Q: How can a nanobody grip a surface where hydrophobic side chains lie among acidic ones and exposed backbone, so that covering the oily parts risks burying polar groups without partners? The target is a putative Se/S carrier protein-like domain-containing protein from Anaerococcus.

Target sequence: MEYIIYTFKSSNLAYLALSKVESENIRARLVPLLPEIDAGCGLCLRYEKKFDEKVKEIFSKNKLDFEEKYLLIYKENKRKPEVKAYDLS

Starting nanobody: EVQLVESGGGLVQPGGSLRLSCAASGFAFYLRAMSWVRQAPGKGLEWVATINALGNRIDYVDSVKGRFTISRDNAKKSLYLQMNSLRAEDTAVYYCARTGQFTGRIDYRGQGTLVTVSS

A: In the starting model, binder L31 lies against target Y70, V83 and K84, and binder F102 against target L33, G42 and C44, while binder R32 pairs with target D38. Every structure and verdict on binding here is computed, not measured. Numbering runs sequentially along each chain, without an antibody scheme, and residues are the binder's unless called the target's.

Q: What happens with L31M in CDR1 and N52R in CDR2?

A: Predicted binding is far weaker. L31 has hydrophobic packing and a backbone hydrogen bond to target Y70, whereas N52 only grazes target E68. The variant cannot be placed reliably, so either the flexible methionine or the bulky arginine could be responsible.

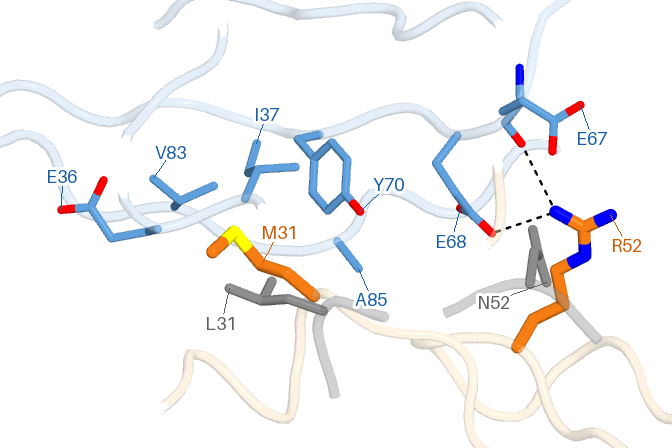
L31M and N52R near target E68, Y70 and V83, with old side chains gray, new ones orange and target residues blue. Throughout, dashed lines are the polar contacts of just the one model drawn; the discussion ignores those that don't recur across predictions.

Q: And L54N with N56H, both in CDR2?

A: The pair is predicted to destabilize the complex greatly. L54 rests on target A85 and D87, and N56 brushes that same aspartate. Asparagine offers less nonpolar surface than leucine, but without a trustworthy new pose the cause stays open.

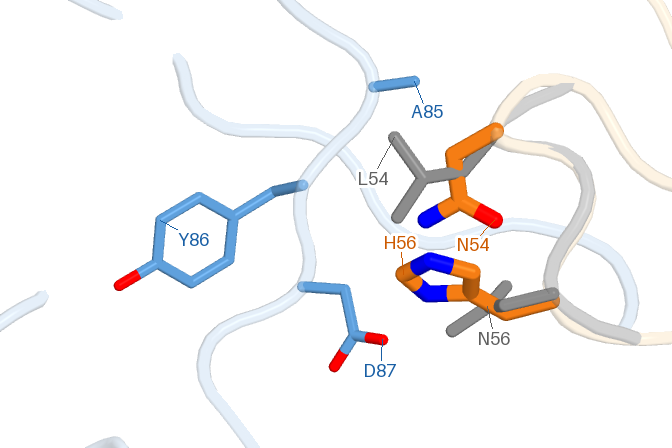
L54N and N56H overlaid on the earlier pose, beside target A85, Y86 and D87.

Q: What about L31I with F102Q in CDR3?

A: They are expected to reduce affinity sharply. Isoleucine moves a branch closer to the backbone beside target Y70, and glutamine replaces the ring lying on target L33 and C44 with a polar amide. Either might spoil the packing, though no dependable arrangement emerges.

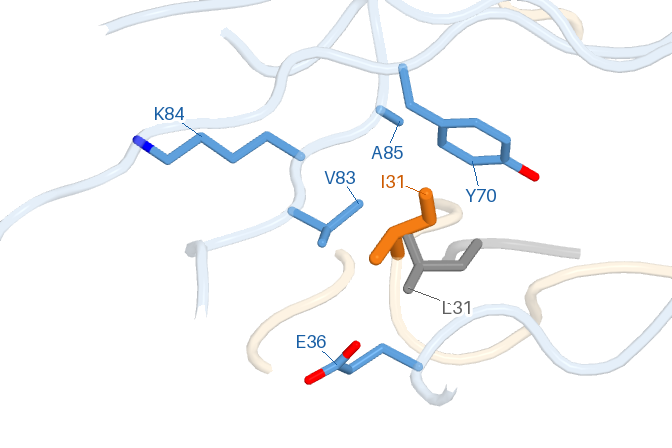
L31I beside target Y70, V83 and K84.

Q: How do R57L in CDR2 and G104N in CDR3 fare?

A: Predicted binding is greatly reduced, and the pose is uncertain. R57 donates hydrogen bonds to the backbone of target F66 and E67, which a leucine side chain cannot do. That is a plausible cost, as is adding a side chain at G104, near target E67.

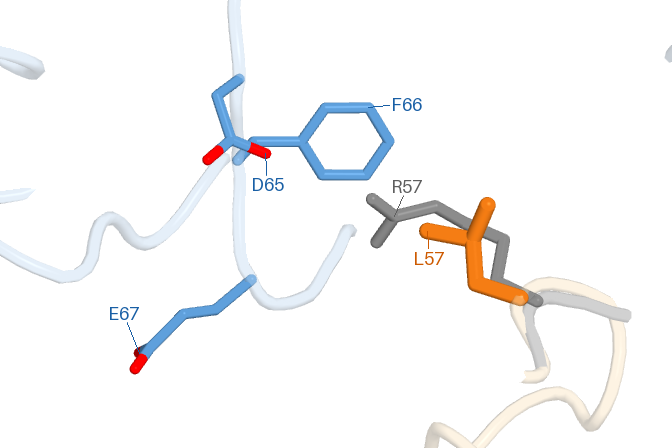
R57L superimposed on the earlier pose, near target D65, F66 and E67.

Q: What does Q101L in CDR3 do alone?

A: It is predicted to boost binding, and this variant replaces the starting design as the baseline. Glutamine contacts target L33 and D38 and hydrogen-bonds to target Y70, while leucine packs against target L33 and E68. The glutamine's hydrogen bond goes, as does the one from the F102 backbone to target E67. A nonpolar side chain apparently suits this spot well enough to outweigh those losses.

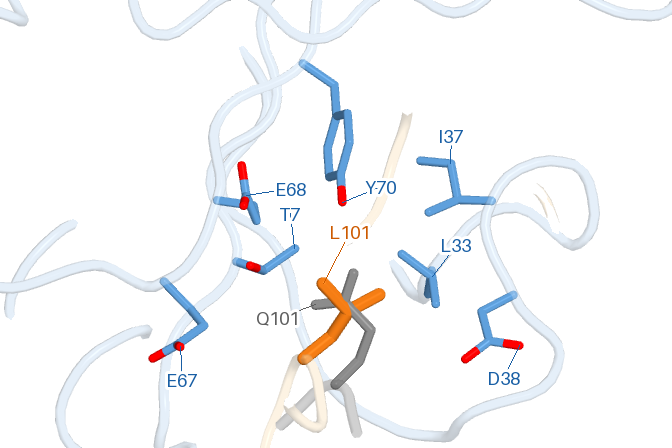
Q101L among target L33, D38, E68 and Y70.

Q: Suppose R32Y in CDR1 comes with N52R?

A: That is predicted to diminish binding severely. Tyrosine cannot keep the salt bridge from R32 to target D38, and arginine needs more room than N52, which skims target E68 and D87. No credible pose is available to separate these effects.

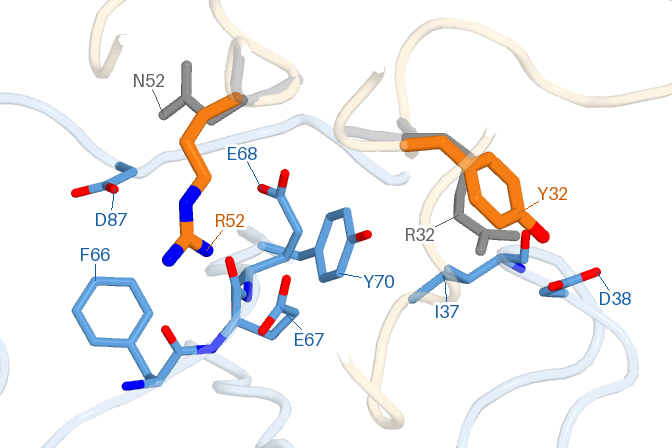
R32Y and N52R mapped onto the earlier pose, near target D38, E68 and D87.

Q: And L31V with R98S in CDR3?

A: Predicted binding is much weaker, with no settled placement. Valine has less reach than leucine toward target I37, Y70 and V83, and serine gives up the salt bridge between R98 and target D38. Lost packing and lost charge may both contribute.

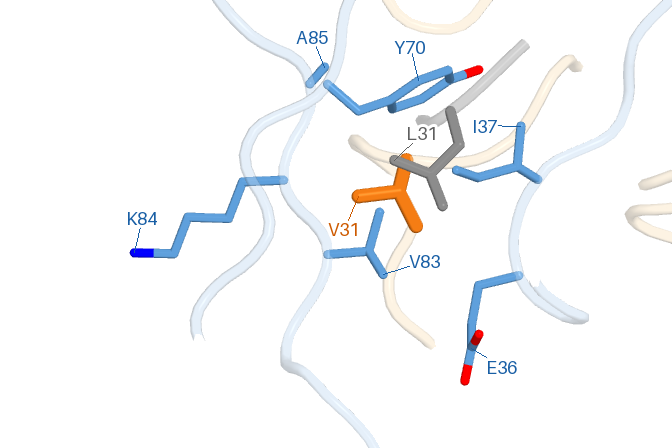
L31V facing target I37, Y70 and V83.

Q: What comes of N56I in CDR2 and T99V in CDR3?

A: Together they are predicted to stabilize the complex, and both join the baseline. Position 56 trades a hydrogen bond to the backbone of target D87 for a light touch on target L88, while position 99 grazes target E67 either way. Elsewhere, L31 gains packing on target A85, L101 gains it on target T7, and N52 bonds to the backbone of target D87, although A53 loses its backbone bond to target E68. The benefit may come from this resettling, and neither mutation can be credited alone.

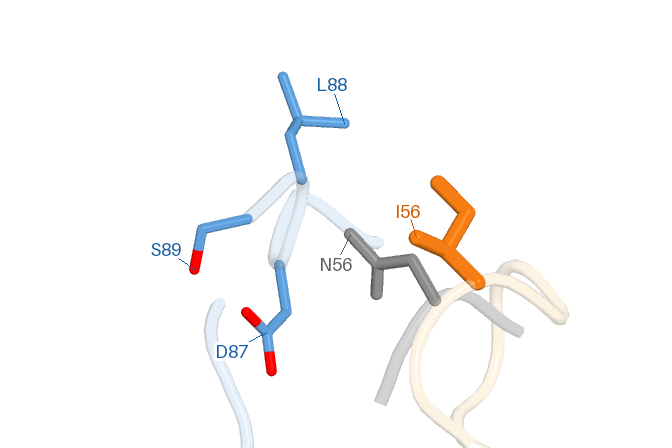
N56I alongside target D87, L88 and S89.

Q: What about F102Y and T103Y in CDR3?

A: They are expected to reduce affinity. F102 nestles against target T7, L33, C41, G42 and C44, whereas tyrosine shifts toward target S10 and S11, bonding to the latter's backbone. L101 also loses its hold on target T7, though A53 regains its bond. Position 103 stays marginal, so the hydroxyl at 102 may be drawing the ring out of its niche.

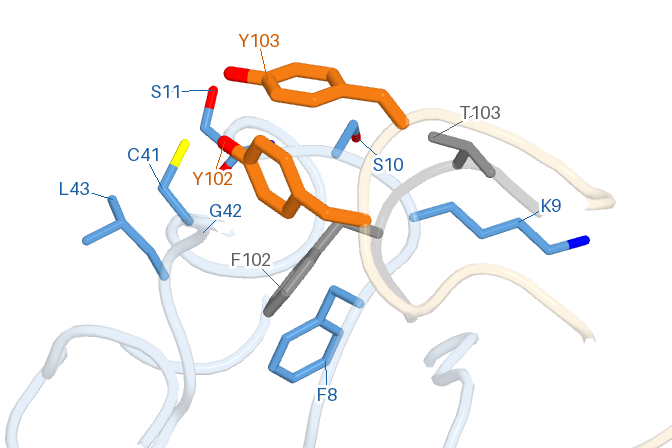
F102Y and T103Y near target K9, S10, S11 and G42.

Q: How does L31F combine with F102Q?

A: The combination is predicted to destabilize the complex severely, leaving its geometry unresolved. Phenylalanine may crowd the leucine's place beside target Y70 and V83, while glutamine removes the aromatic surface facing target L33.

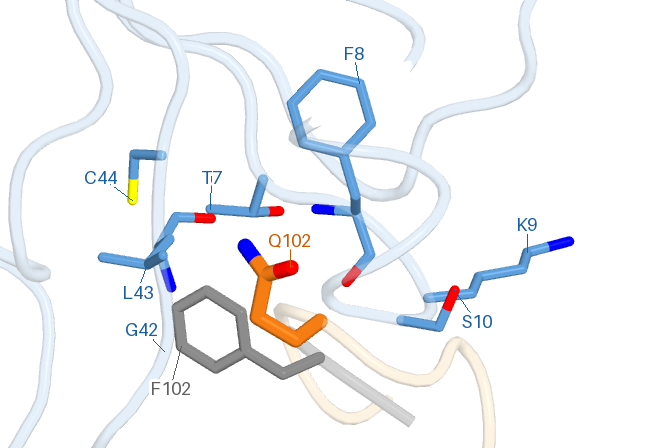
F102Q placed on the earlier pose, near target T7, G42 and C44.

Q: And L31Y with V99E?

A: Predicted binding is sharply reduced. Tyrosine brings bulk and a hydroxyl to the patch around target I37 and V83, and glutamate puts negative charge near target E67. Crowding and repulsion are reasonable guesses, with no reliable pose to check them.

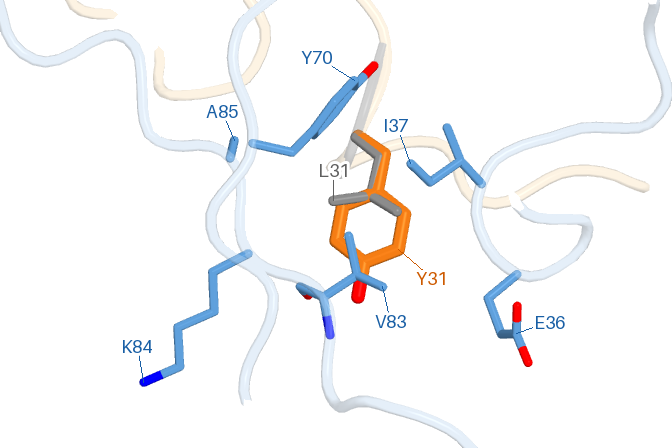
L31Y overlaid on the earlier pose, beside target I37, Y70 and V83.

Q: What is the effect of R57K?

A: Predicted binding is weaker. In this baseline R57 forms a salt bridge with target D87, but lysine only brushes target D87 and S89. Positive charge alone seems insufficient, and arginine's reach and broad hydrogen-bonding head probably matter.

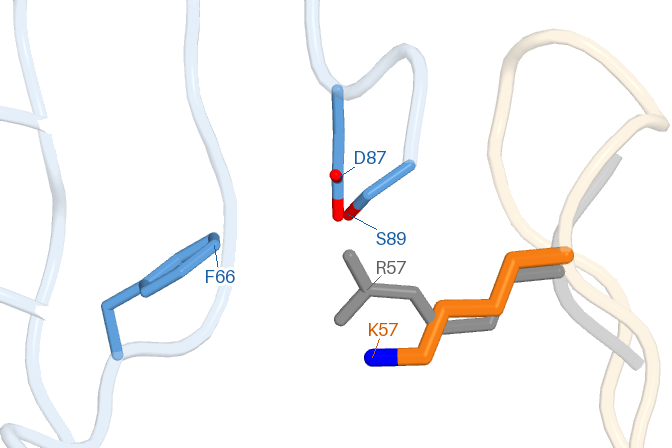
R57K near target F66, D87 and S89.

Q: What about L31E with A53V in CDR2?

A: These are predicted to diminish binding greatly, and no convincing pose remains. Glutamate puts a charge where leucine meets target I37, Y70 and V83, probably a costly place to shed water. Valine also adds bulk close to target E68 and A85.

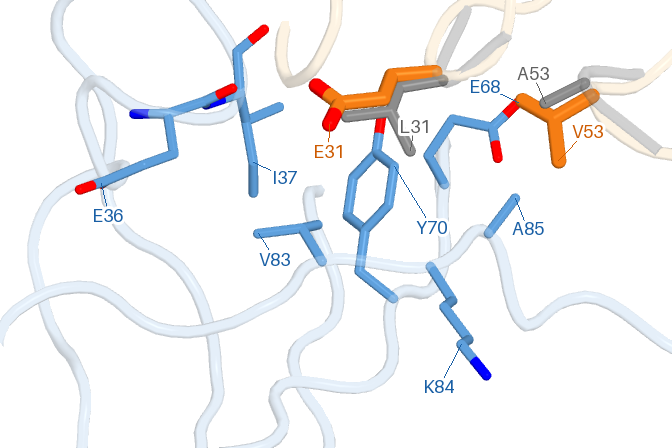
L31E and A53V superimposed on the earlier pose, near target E68, Y70, V83 and A85.

Q: How do L54K and F102L fare?

A: They are expected to reduce affinity steeply. Lysine adds charge where L54 lies on target A85 and Y86. Leucine keeps position 102 hydrophobic but may fit against target G42 and C44 less well than a flat ring. The variant's own contacts are too uncertain to tell.

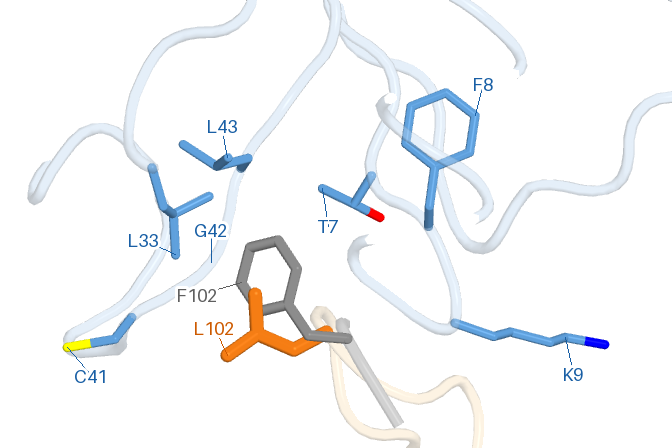
F102L set on the earlier pose, among target T7, L33, C41 and G42.

Q: And L54E with L101Q?

A: Predicted binding is far weaker, without a dependable pose. Restoring glutamine undoes the earlier favorable mutation, removing the leucine that now sits against target T7, L33 and E68. Glutamate at 54 may add repulsion from nearby target D87.

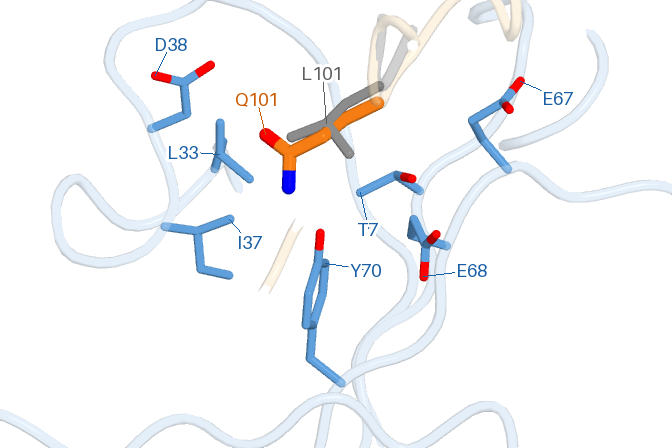
L101Q mapped onto the earlier pose, near target T7, L33 and E68.

Q: What does L101W do?

A: It is predicted to destabilize the complex greatly. L101 fits among target T7, L33 and E68, with its backbone bonded to that threonine. Tryptophan yields no reliable placement, which suggests that the space cannot accept so large a ring system.

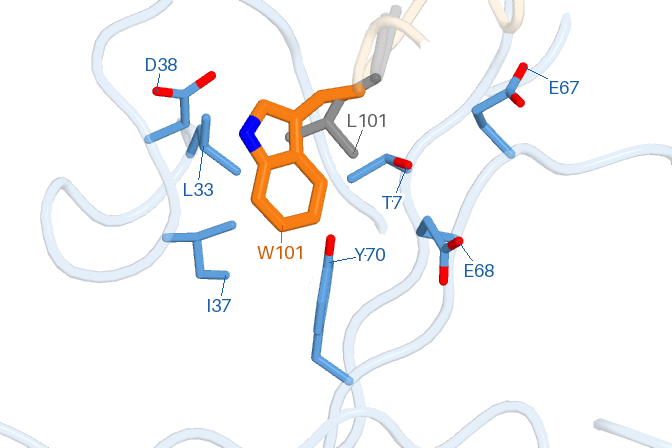
L101W overlaid on the earlier pose, among target T7, L33, E68 and Y70.

Q: What about A33S in CDR1 with L54A?

A: The pair is expected to enhance affinity, and both enter the baseline. A33 hardly reaches target E68, whereas serine hydrogen-bonds to it through both backbone and side chain. Alanine at 54 gives up packing on target A85 and Y86, and L31 also leaves target A85. Meanwhile N52 gains a bond to target D87, the A53 backbone bonds to target E68 again, and I56 meets target S89. Better polar pairing may outweigh the lost packing, but each mutation's share is unknown.

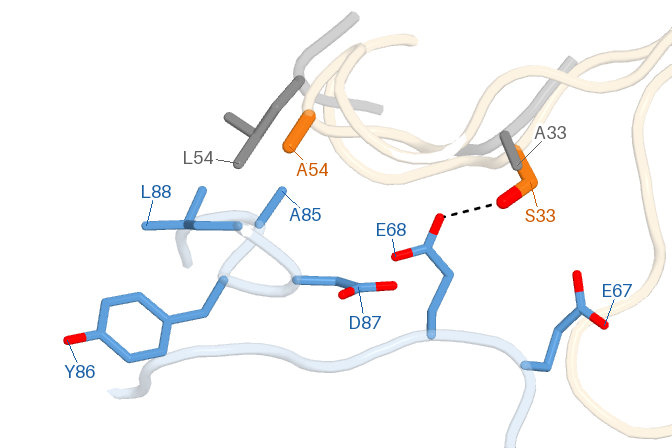
L54A and A33S near target E68, A85, Y86 and D87.

Q: How does R57S fare?

A: Predicted binding is greatly reduced. The salt bridge to target D87 disappears, and serine makes no lasting contact. The newly gained contacts of N52, A53 and I56 go too, suggesting that arginine helps hold CDR2 against the target.

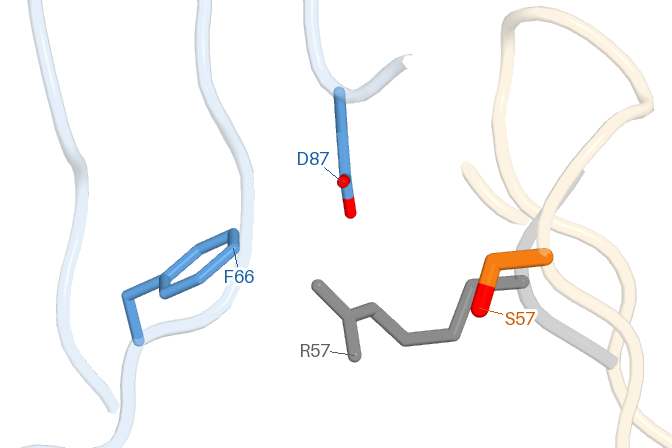
R57S beside target F66 and D87.

Q: And N52D with L101V?

A: They are predicted to diminish binding sharply. N52 hydrogen-bonds to the backbone and side chain of target D87, whereas aspartate, lacking the amide donor and perhaps repelled, makes no steady contact. Valine keeps the backbone bond to target T7 and packing on target E68, but no longer packs against target T7 or L33. R32 and R57 gain some packing, while L31, A53 and I56 lose contacts. Either mutation could dominate.

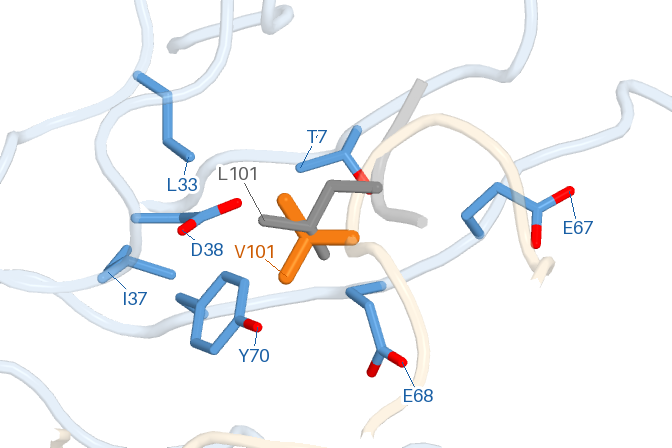
L101V among target T7, L33 and E68.

Q: Which design comes out best overall?

A: The one carrying A33S, L54A, N56I, T99V and Q101L. Its predicted binding is far stronger than the starting nanobody's, and its interface is modelled with confidence.

Final sequence: EVQLVESGGGLVQPGGSLRLSCAASGFAFYLRSMSWVRQAPGKGLEWVATINAAGIRIDYVDSVKGRFTISRDNAKKSLYLQMNSLRAEDTAVYYCARVGLFTGRIDYRGQGTLVTVSS

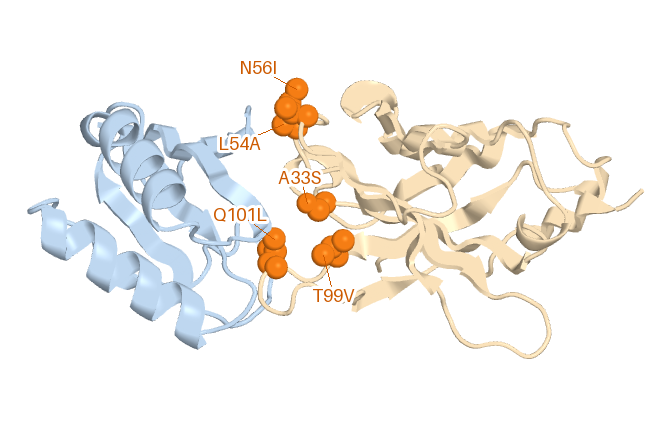
The whole final complex, with the target pale blue, the binder pale orange and side chains that differ from the start as orange spheres.

Q: So what does this target want from a binder?

A: The predictions favor closely fitted hydrophobic side chains: leucine at 31 against target I37, Y70 and V83, leucine at 101 against target T7 and L33, and phenylalanine at 102 against target L33, G42 and C44. The evidence is cleanest at 101, where leucine outperforms both glutamine and tryptophan in single mutations. Every replacement at 31 or 102 fares worse, but always alongside another mutation.

Around this packing, they favor partners for the target's acids: R32 for target D38, S33 for target E68, and N52 and R57 for target D87. Arginine at 57 has the most direct support, since even lysine falls short. Alanine at 54, isoleucine at 56 and valine at 99 belong to favorable pairs, without individual proof.

They argue against oversized or polar replacements at the hydrophobic positions, shortening R57 and, more tentatively, adding negative charge next to this acidic surface.